Engineer: The target is a sucrose phosphatase-like domain-containing protein from Kyrpidia, or possibly one domain of it.

Its sequence is: MPGEGFSGRTSLRKWWKSIWATSNSPSSSPEQPRVEMGIVTDLDDTLLGSSECLSAFLRWREGRPQWGLAYATGRYLDSALHVMREAGLPRPEALITDVGSRIFFPVSGFPGGGSGRETAGGEGSPVSGTEWEEDLRWWSRALATWRPVEVVRALKRVPGFSVDAVDGEDPRGPKGRISGRWDGDPGVVARVEQALKEAGLPTRVVVSRGRLDVIPASGGKGAAARYAVARLGWRKVLACGDNGNDRDLLLAGFPAVLVGNADKGMREERWPPRVYIASKPYACGILQGWEHWYGGPNIDGP

The starting minibinder, 70 residues long, is: MAELLERIRKYAGGALQRLYDAVEESKSLDEHLDRAEEIVNDLMDNYGLSEESAKAVYAYFNSLFIAKNQ

Structure prediction before any mutation:
């Protein structure tokens, strides 16, 4: 029998078989759960959209360090990071991009402002490419059957639909997401869905405000949020959205808020009781939803 | 994943092709698991790939093999 050579590390095959055969339960870190509750929110037109509401939200959060943040956006990573910097948003505990196809976590031990530690070279540049780590287990699960070349081919055969963002074309651009637009004919969305089904492509179609995203069937903001929440060990969650690409997040099984600036049609839908319809817009609506679900004097008293 | 594979392509150019070759050429899951593990261990040992990233790469290529053989 050939010898093992030297072994000083866990077998990747043994690890993979243990993970692949069983889904991981929400993990509890035995040393230090820091944040046990959190807000999972869309960026554009939910957390962002009113500077006054955002300021109120940030002040509210300063008094509640036990409430973490996760952002769930349709934007790709660099676009999300740009808008976060421009708006002065706090560094979240998780960043979900590309309508849920990718999830990033801050690099362990990396300070939230990139301050202090970054003076080793004497310059103020952030450590590029090391600030965020993609959860590759999620990526492998969400994109296991993703075939973007075939998706684009199917979409290009649909009359009235125009592809305008293609997965993988720009290395810093969208990943796990192909986007397009149409002229508003409601039949076009149905034809897109049928073309993808006929091609045997396991995908999900997400529609909002005249745009359409095609994402992996095993992805989406809701599934990504459930995964991120489980990894973070959050026991209480508020999910926040305004738009059709937030539908599965709002329906993911968390207490949720649809903010008041959502379109009339969306506000008038029959939502399950777990979705609170706020009267206030943007981050003011988020605070309204939080008060509705968690504002009681004794939610988890000892 | 795409950013991680791009780094592997840039810094360990032969390893990425070897991983795709393992998916295409292997005749069984056990053969694929062995070949891919050897390549990913090389990435950790000689190219500085972290154990966490190595696990992700290994899982990704195992999923590609499984999908190819359905």

Where does it sit?

Analyst: Its third and fourth helices lie against the target's stretch from Arg9 to Trp20, which is mostly helical and mixes hydrophobic side chains with positive ones. All structures and binding outcomes here are computed rather than measured.

Engineer: With that as the working design, what do L33F and E37F do?

Analyst: Predicted affinity falls. Binder Leu33 rests against target Arg13 and Trp16, while binder Glu37 hydrogen-bonds to target Ser11 and the backbone of Leu12 and Arg13. A phenylalanine ring cannot make those bonds, but the candidate has no reliable placement, and either replacement could be responsible.

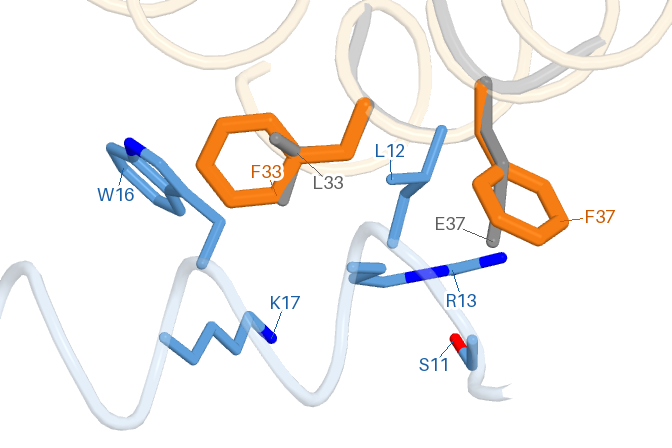
E37F and L33F overlaid on the earlier pose near target Ser11, Arg13 and Trp16, with old side chains gray, new ones orange and target residues blue. Each close-up shows one of several predicted models, with close polar atoms joined by dashes; the discussion ignores those that don't recur across predictions.

Engineer: What about Y58L?

Analyst: That candidate is less likely to bind, by the model. Tyr58, on the binder's fourth helix, lies against target Leu12, Arg13 and Trp16. Leucine's contacts are uncertain, but it may be too small to span all three.

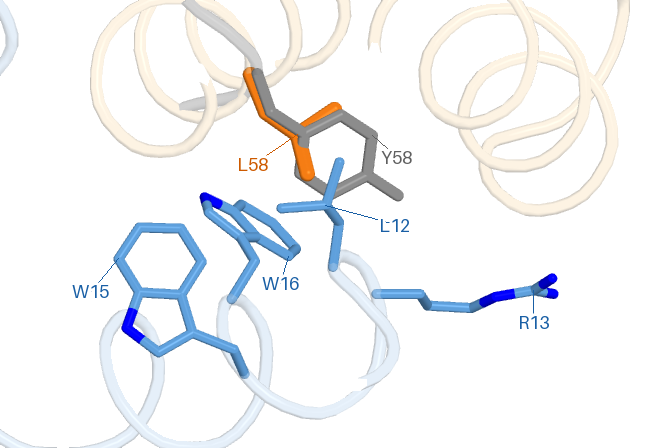
Y58L overlaid on the earlier pose near target Leu12, Arg13 and Trp16.

Engineer: And Y58L together with N62W?

Analyst: Predicted affinity falls relative to the working design. Binder Asn62, a turn along from Tyr58, also touches target Trp16. Adding a large ring there does not rescue the leucine candidate, and the complex remains ill-defined.

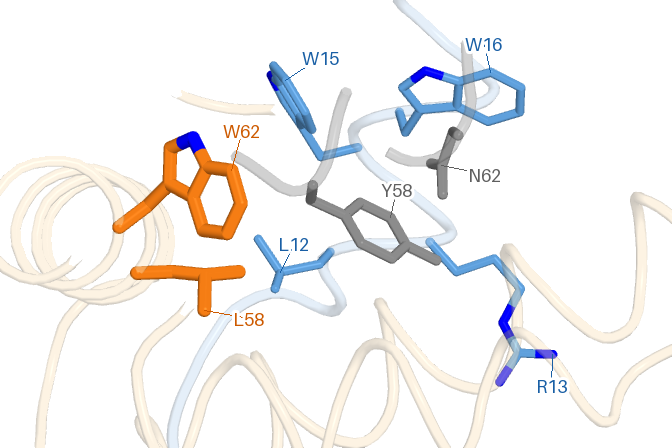
Y58L and N62W superimposed on the earlier pose beside target Leu12 and Trp16.

Engineer: How do L33N, S53V and Y58F fare?

Analyst: By the model, binding is less likely. The binder's hydrophobic Leu33 turns polar, its Tyr58 loses a hydroxyl, and its Ser53, which only grazes target Leu136, becomes valine. There is no dependable structure, and the three effects cannot be separated.

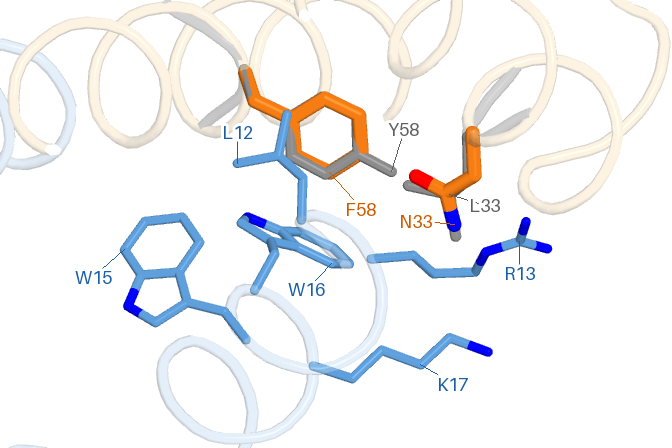
Y58F and L33N overlaid on the earlier pose near target Leu12, Arg13 and Trp16.

Engineer: What happens with E3F, A56E and A59L?

Analyst: Predicted affinity rises sharply, and this becomes the working design. The binder shifts position. Its residues 3 and 56 previously lacked steady contacts; now Phe3, on the first helix, meets target Gly168, and Glu56, on the fourth, forms a salt bridge with target Lys175. Where binder Ala59 touched target Trp15, leucine reaches target Leu136 and Trp139.

Binder Ala2 and Leu5 also settle against target Pro148, though the binder's own Arg9 comes near the similarly charged target Arg153. The broader interface probably explains the gain, but no single replacement can take the credit.

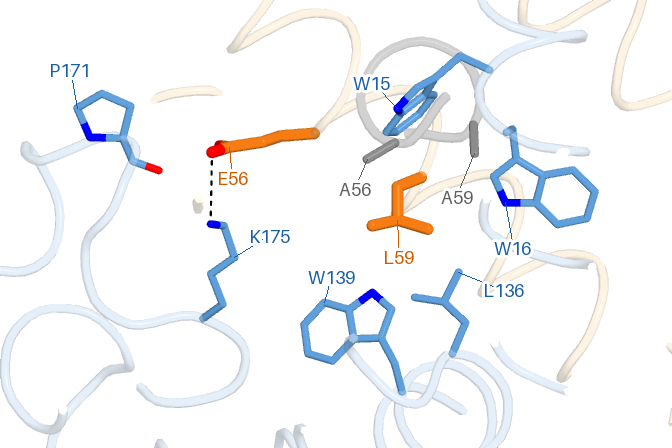
A59L and A56E with target Trp15, Leu136, Trp139 and Lys175.

Engineer: From there, what about L33I and K55F?

Analyst: The candidate is far less likely to bind, by the model. Binder Leu33 and Lys55 lean on the target's Trp16 and Trp15 respectively. Isoleucine branches nearer the backbone and phenylalanine is stiffer than lysine, so either might fit poorly, but the placement is too uncertain to tell.

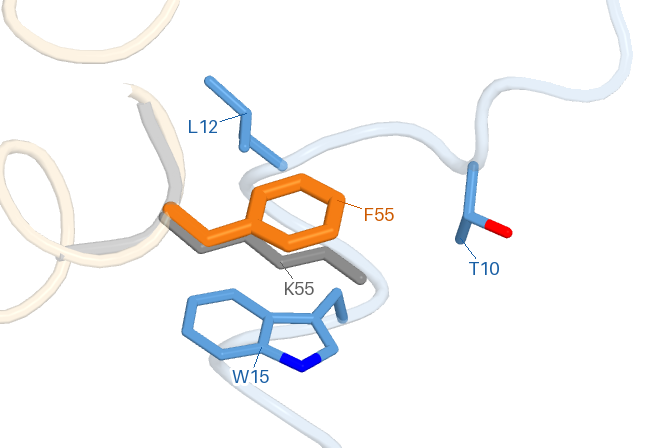
K55F superimposed on the earlier pose near target Thr10, Leu12 and Trp15.

Engineer: And L59S with N62T?

Analyst: Predicted affinity falls steeply. Binder Ser59 touches target Trp15 and hydrogen-bonds to Trp139, replacing leucine's hydrophobic packing. Binder Thr62 still meets target Trp16, but the binder's Leu5, Tyr20 and Met44 each lose contact with a target partner. A hydrogen bond may be poor compensation for that packing, although threonine could contribute too.

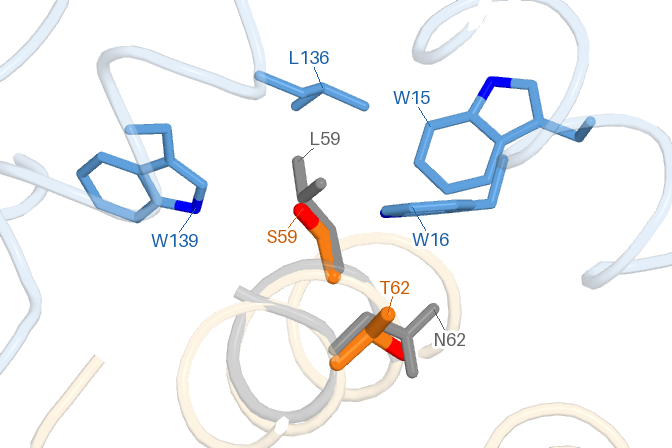
L59S and N62T with target Trp15, Trp16, Leu136 and Trp139.

Engineer: What do Y60W and S63H give?

Analyst: Predicted affinity is about unchanged, so neither is kept. Binder Tyr60 contacts target Leu143 and Pro148 and hydrogen-bonds to the backbone of Trp146. Tryptophan reaches more neighbours but gives up that bond. Binder position 63 switches from target Ser140 to Leu136 and Trp139. Other contacts come and go, so gains and losses may cancel.

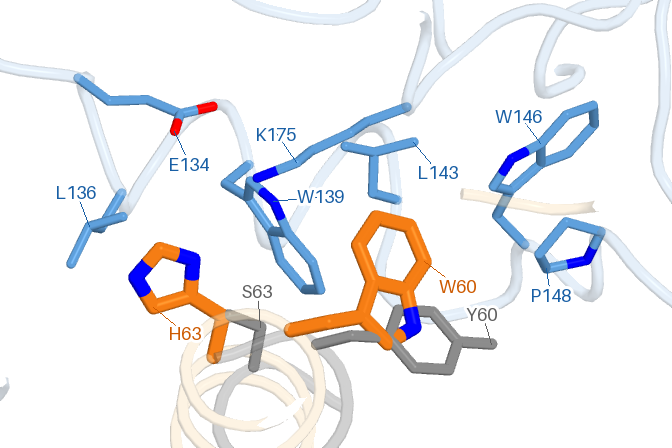
Y60W and S63H among target Leu136, Trp139, Leu143, Trp146 and Pro148.

Engineer: How about D30E and S63A?

Analyst: This candidate is more likely to bind, by the model, and both replacements carry forward. Binder Glu30 keeps aspartate's salt bridges to target Arg13 and Lys17, though a backbone hydrogen bond goes. Binder Ala63 retains target Ser140 and adds Trp139, while binder Leu59 moves from that tryptophan to target Trp15. Both new residues favor helices more than their predecessors, which may help.

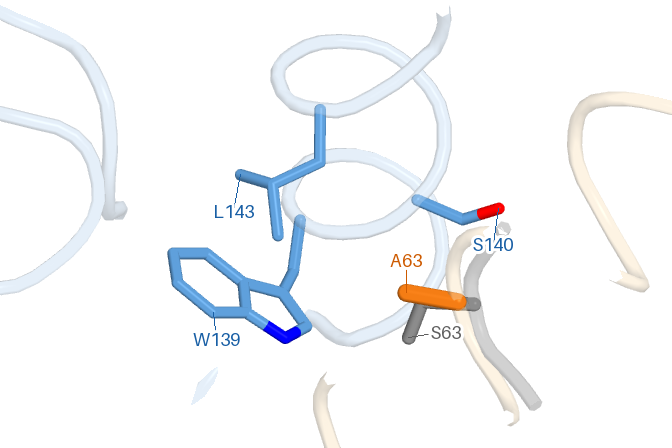
S63A beside target Trp139, Ser140 and Leu143.

Engineer: What follows from E52D and Y58W?

Analyst: There is a large fall in predicted affinity. Shortening binder Glu52 removes its salt bridge to target Arg172. Binder Trp58 adds contact with target Trp15 and bonds to the backbone of Leu12, while binder Glu37 loses its bond to that backbone and gains a salt bridge to target Arg13. The larger ring may disturb this cluster, but its effect is not isolated.

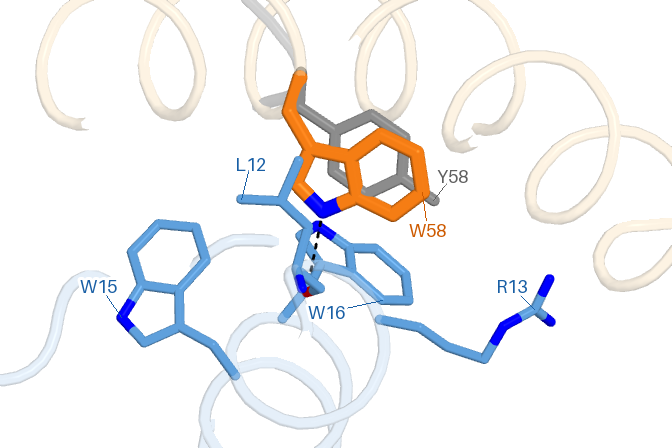
Y58W with target Leu12, Arg13, Trp15 and Trp16.

Engineer: And N62L alone?

Analyst: Binding becomes much less likely, by the model. Leucine might seem a natural partner for target Trp16, which binder Asn62 touches, yet no trustworthy complex emerges. Asparagine's shape or polarity may matter; the contacts do not explain it.

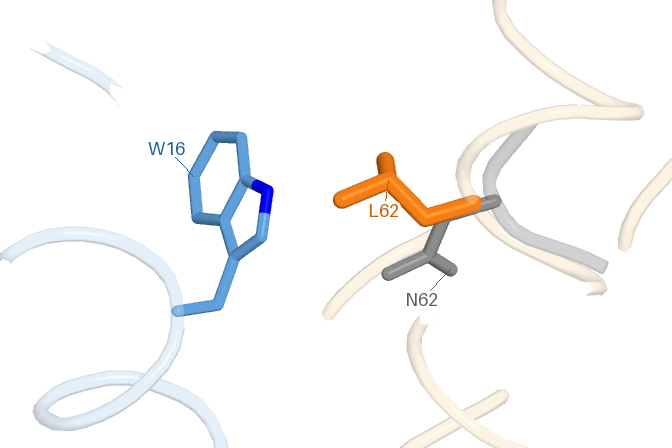
N62L overlaid on the earlier pose beside target Trp16.

Engineer: What about E51M and I66F?

Analyst: Predicted affinity holds roughly level, and the working design stays. Binder position 51 goes from no steady contact to brushing target Leu12. Binder Phe66, like isoleucine, lies against target Trp16 and Trp20, which may be what counts, although it no longer reaches Ser140.

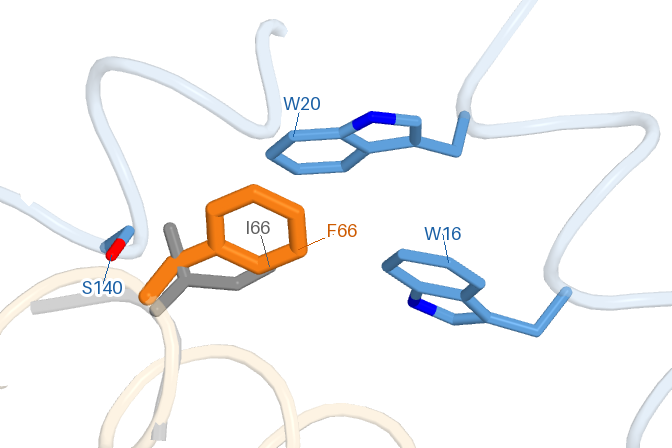
I66F with target Trp16, Trp20 and Ser140.

Engineer: What does M44V do?

Analyst: It leaves the binder about as likely to bind, by the model, and is not adopted. Met44, on the binder's third helix, reaches target Leu12, whereas the shorter valine merely skims target Arg9. That packing appears dispensable.

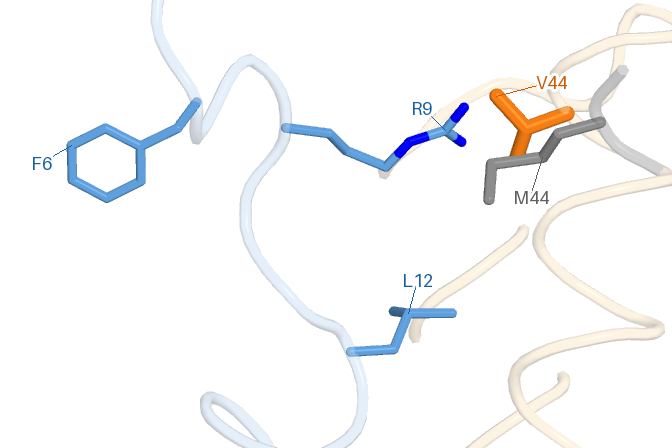
M44V near target Phe6, Arg9 and Leu12.

Engineer: And S53R?

Analyst: Predicted affinity rises, and the replacement is kept. Ser53, on the binder's fourth helix, scarcely reaches target Pro171. Arginine lies against that proline and hydrogen-bonds to the backbone of target Gly168 and Glu169, so its length and hydrogen-bond donors plausibly suit this loop. Binder Met1 also gains target Trp139, while binder Glu52 stops packing against target Arg172.

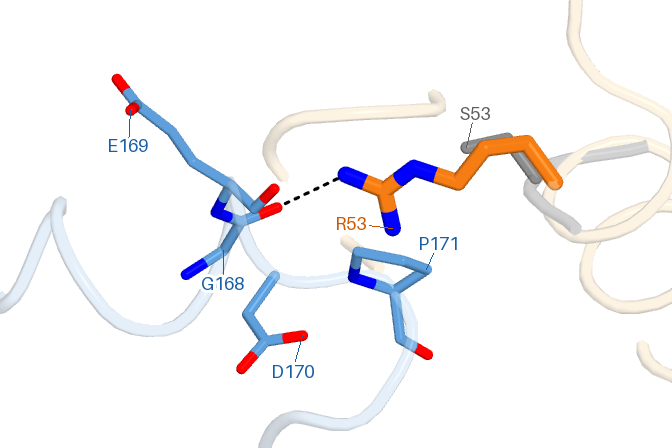
S53R with target Gly168, Glu169, Asp170 and Pro171.

Engineer: Which design is best overall?

Analyst: The one carrying E3F, D30E, S53R, A56E, A59L and S63A. Its interface is confidently modelled, and its predicted affinity is far above the start's.

Its sequence is: MAFLLERIRKYAGGALQRLYDAVEESKSLEEHLDRAEEIVNDLMDNYGLSEERAKEVYLYFNALFIAKNQ

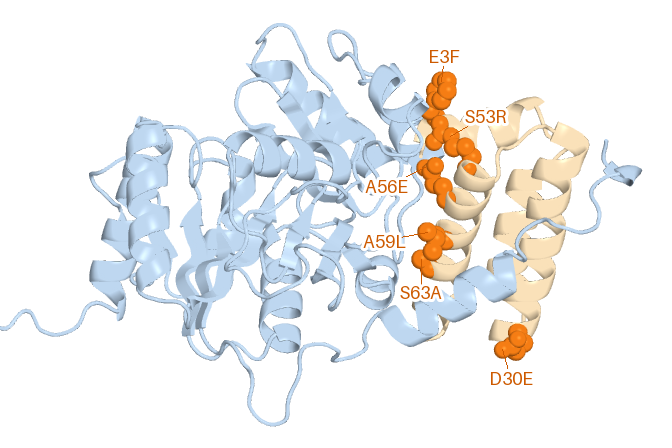
The whole final complex, with the target pale blue, the binder pale orange and side chains that differ from the start as orange spheres.

Engineer: What does this target want from a binder?

Analyst: The predictions favor covering two regions. Around the target's Leu12 to Trp20 helix, they favor acidic binder residues at 30, 34 and 37 for salt bridges and hydrogen bonds, with Leu33, Tyr58, Asn62 and a hydrophobic residue at 66 surrounding target Trp16. Across the target's Leu136 to Lys175 surface, they favor binder Phe3, Leu59, Tyr60 and a small Ala63 for packing, Glu56 for charge pairing and Arg53 for bonding to the loop backbone.

The evidence is clearest for Arg53, Tyr58 and Asn62, whose positions are tested singly. The predictions argue against leucine at 58 or 62 and, less certainly, against stripping the acid from 37, putting serine at 59 or enlarging rings that already fit.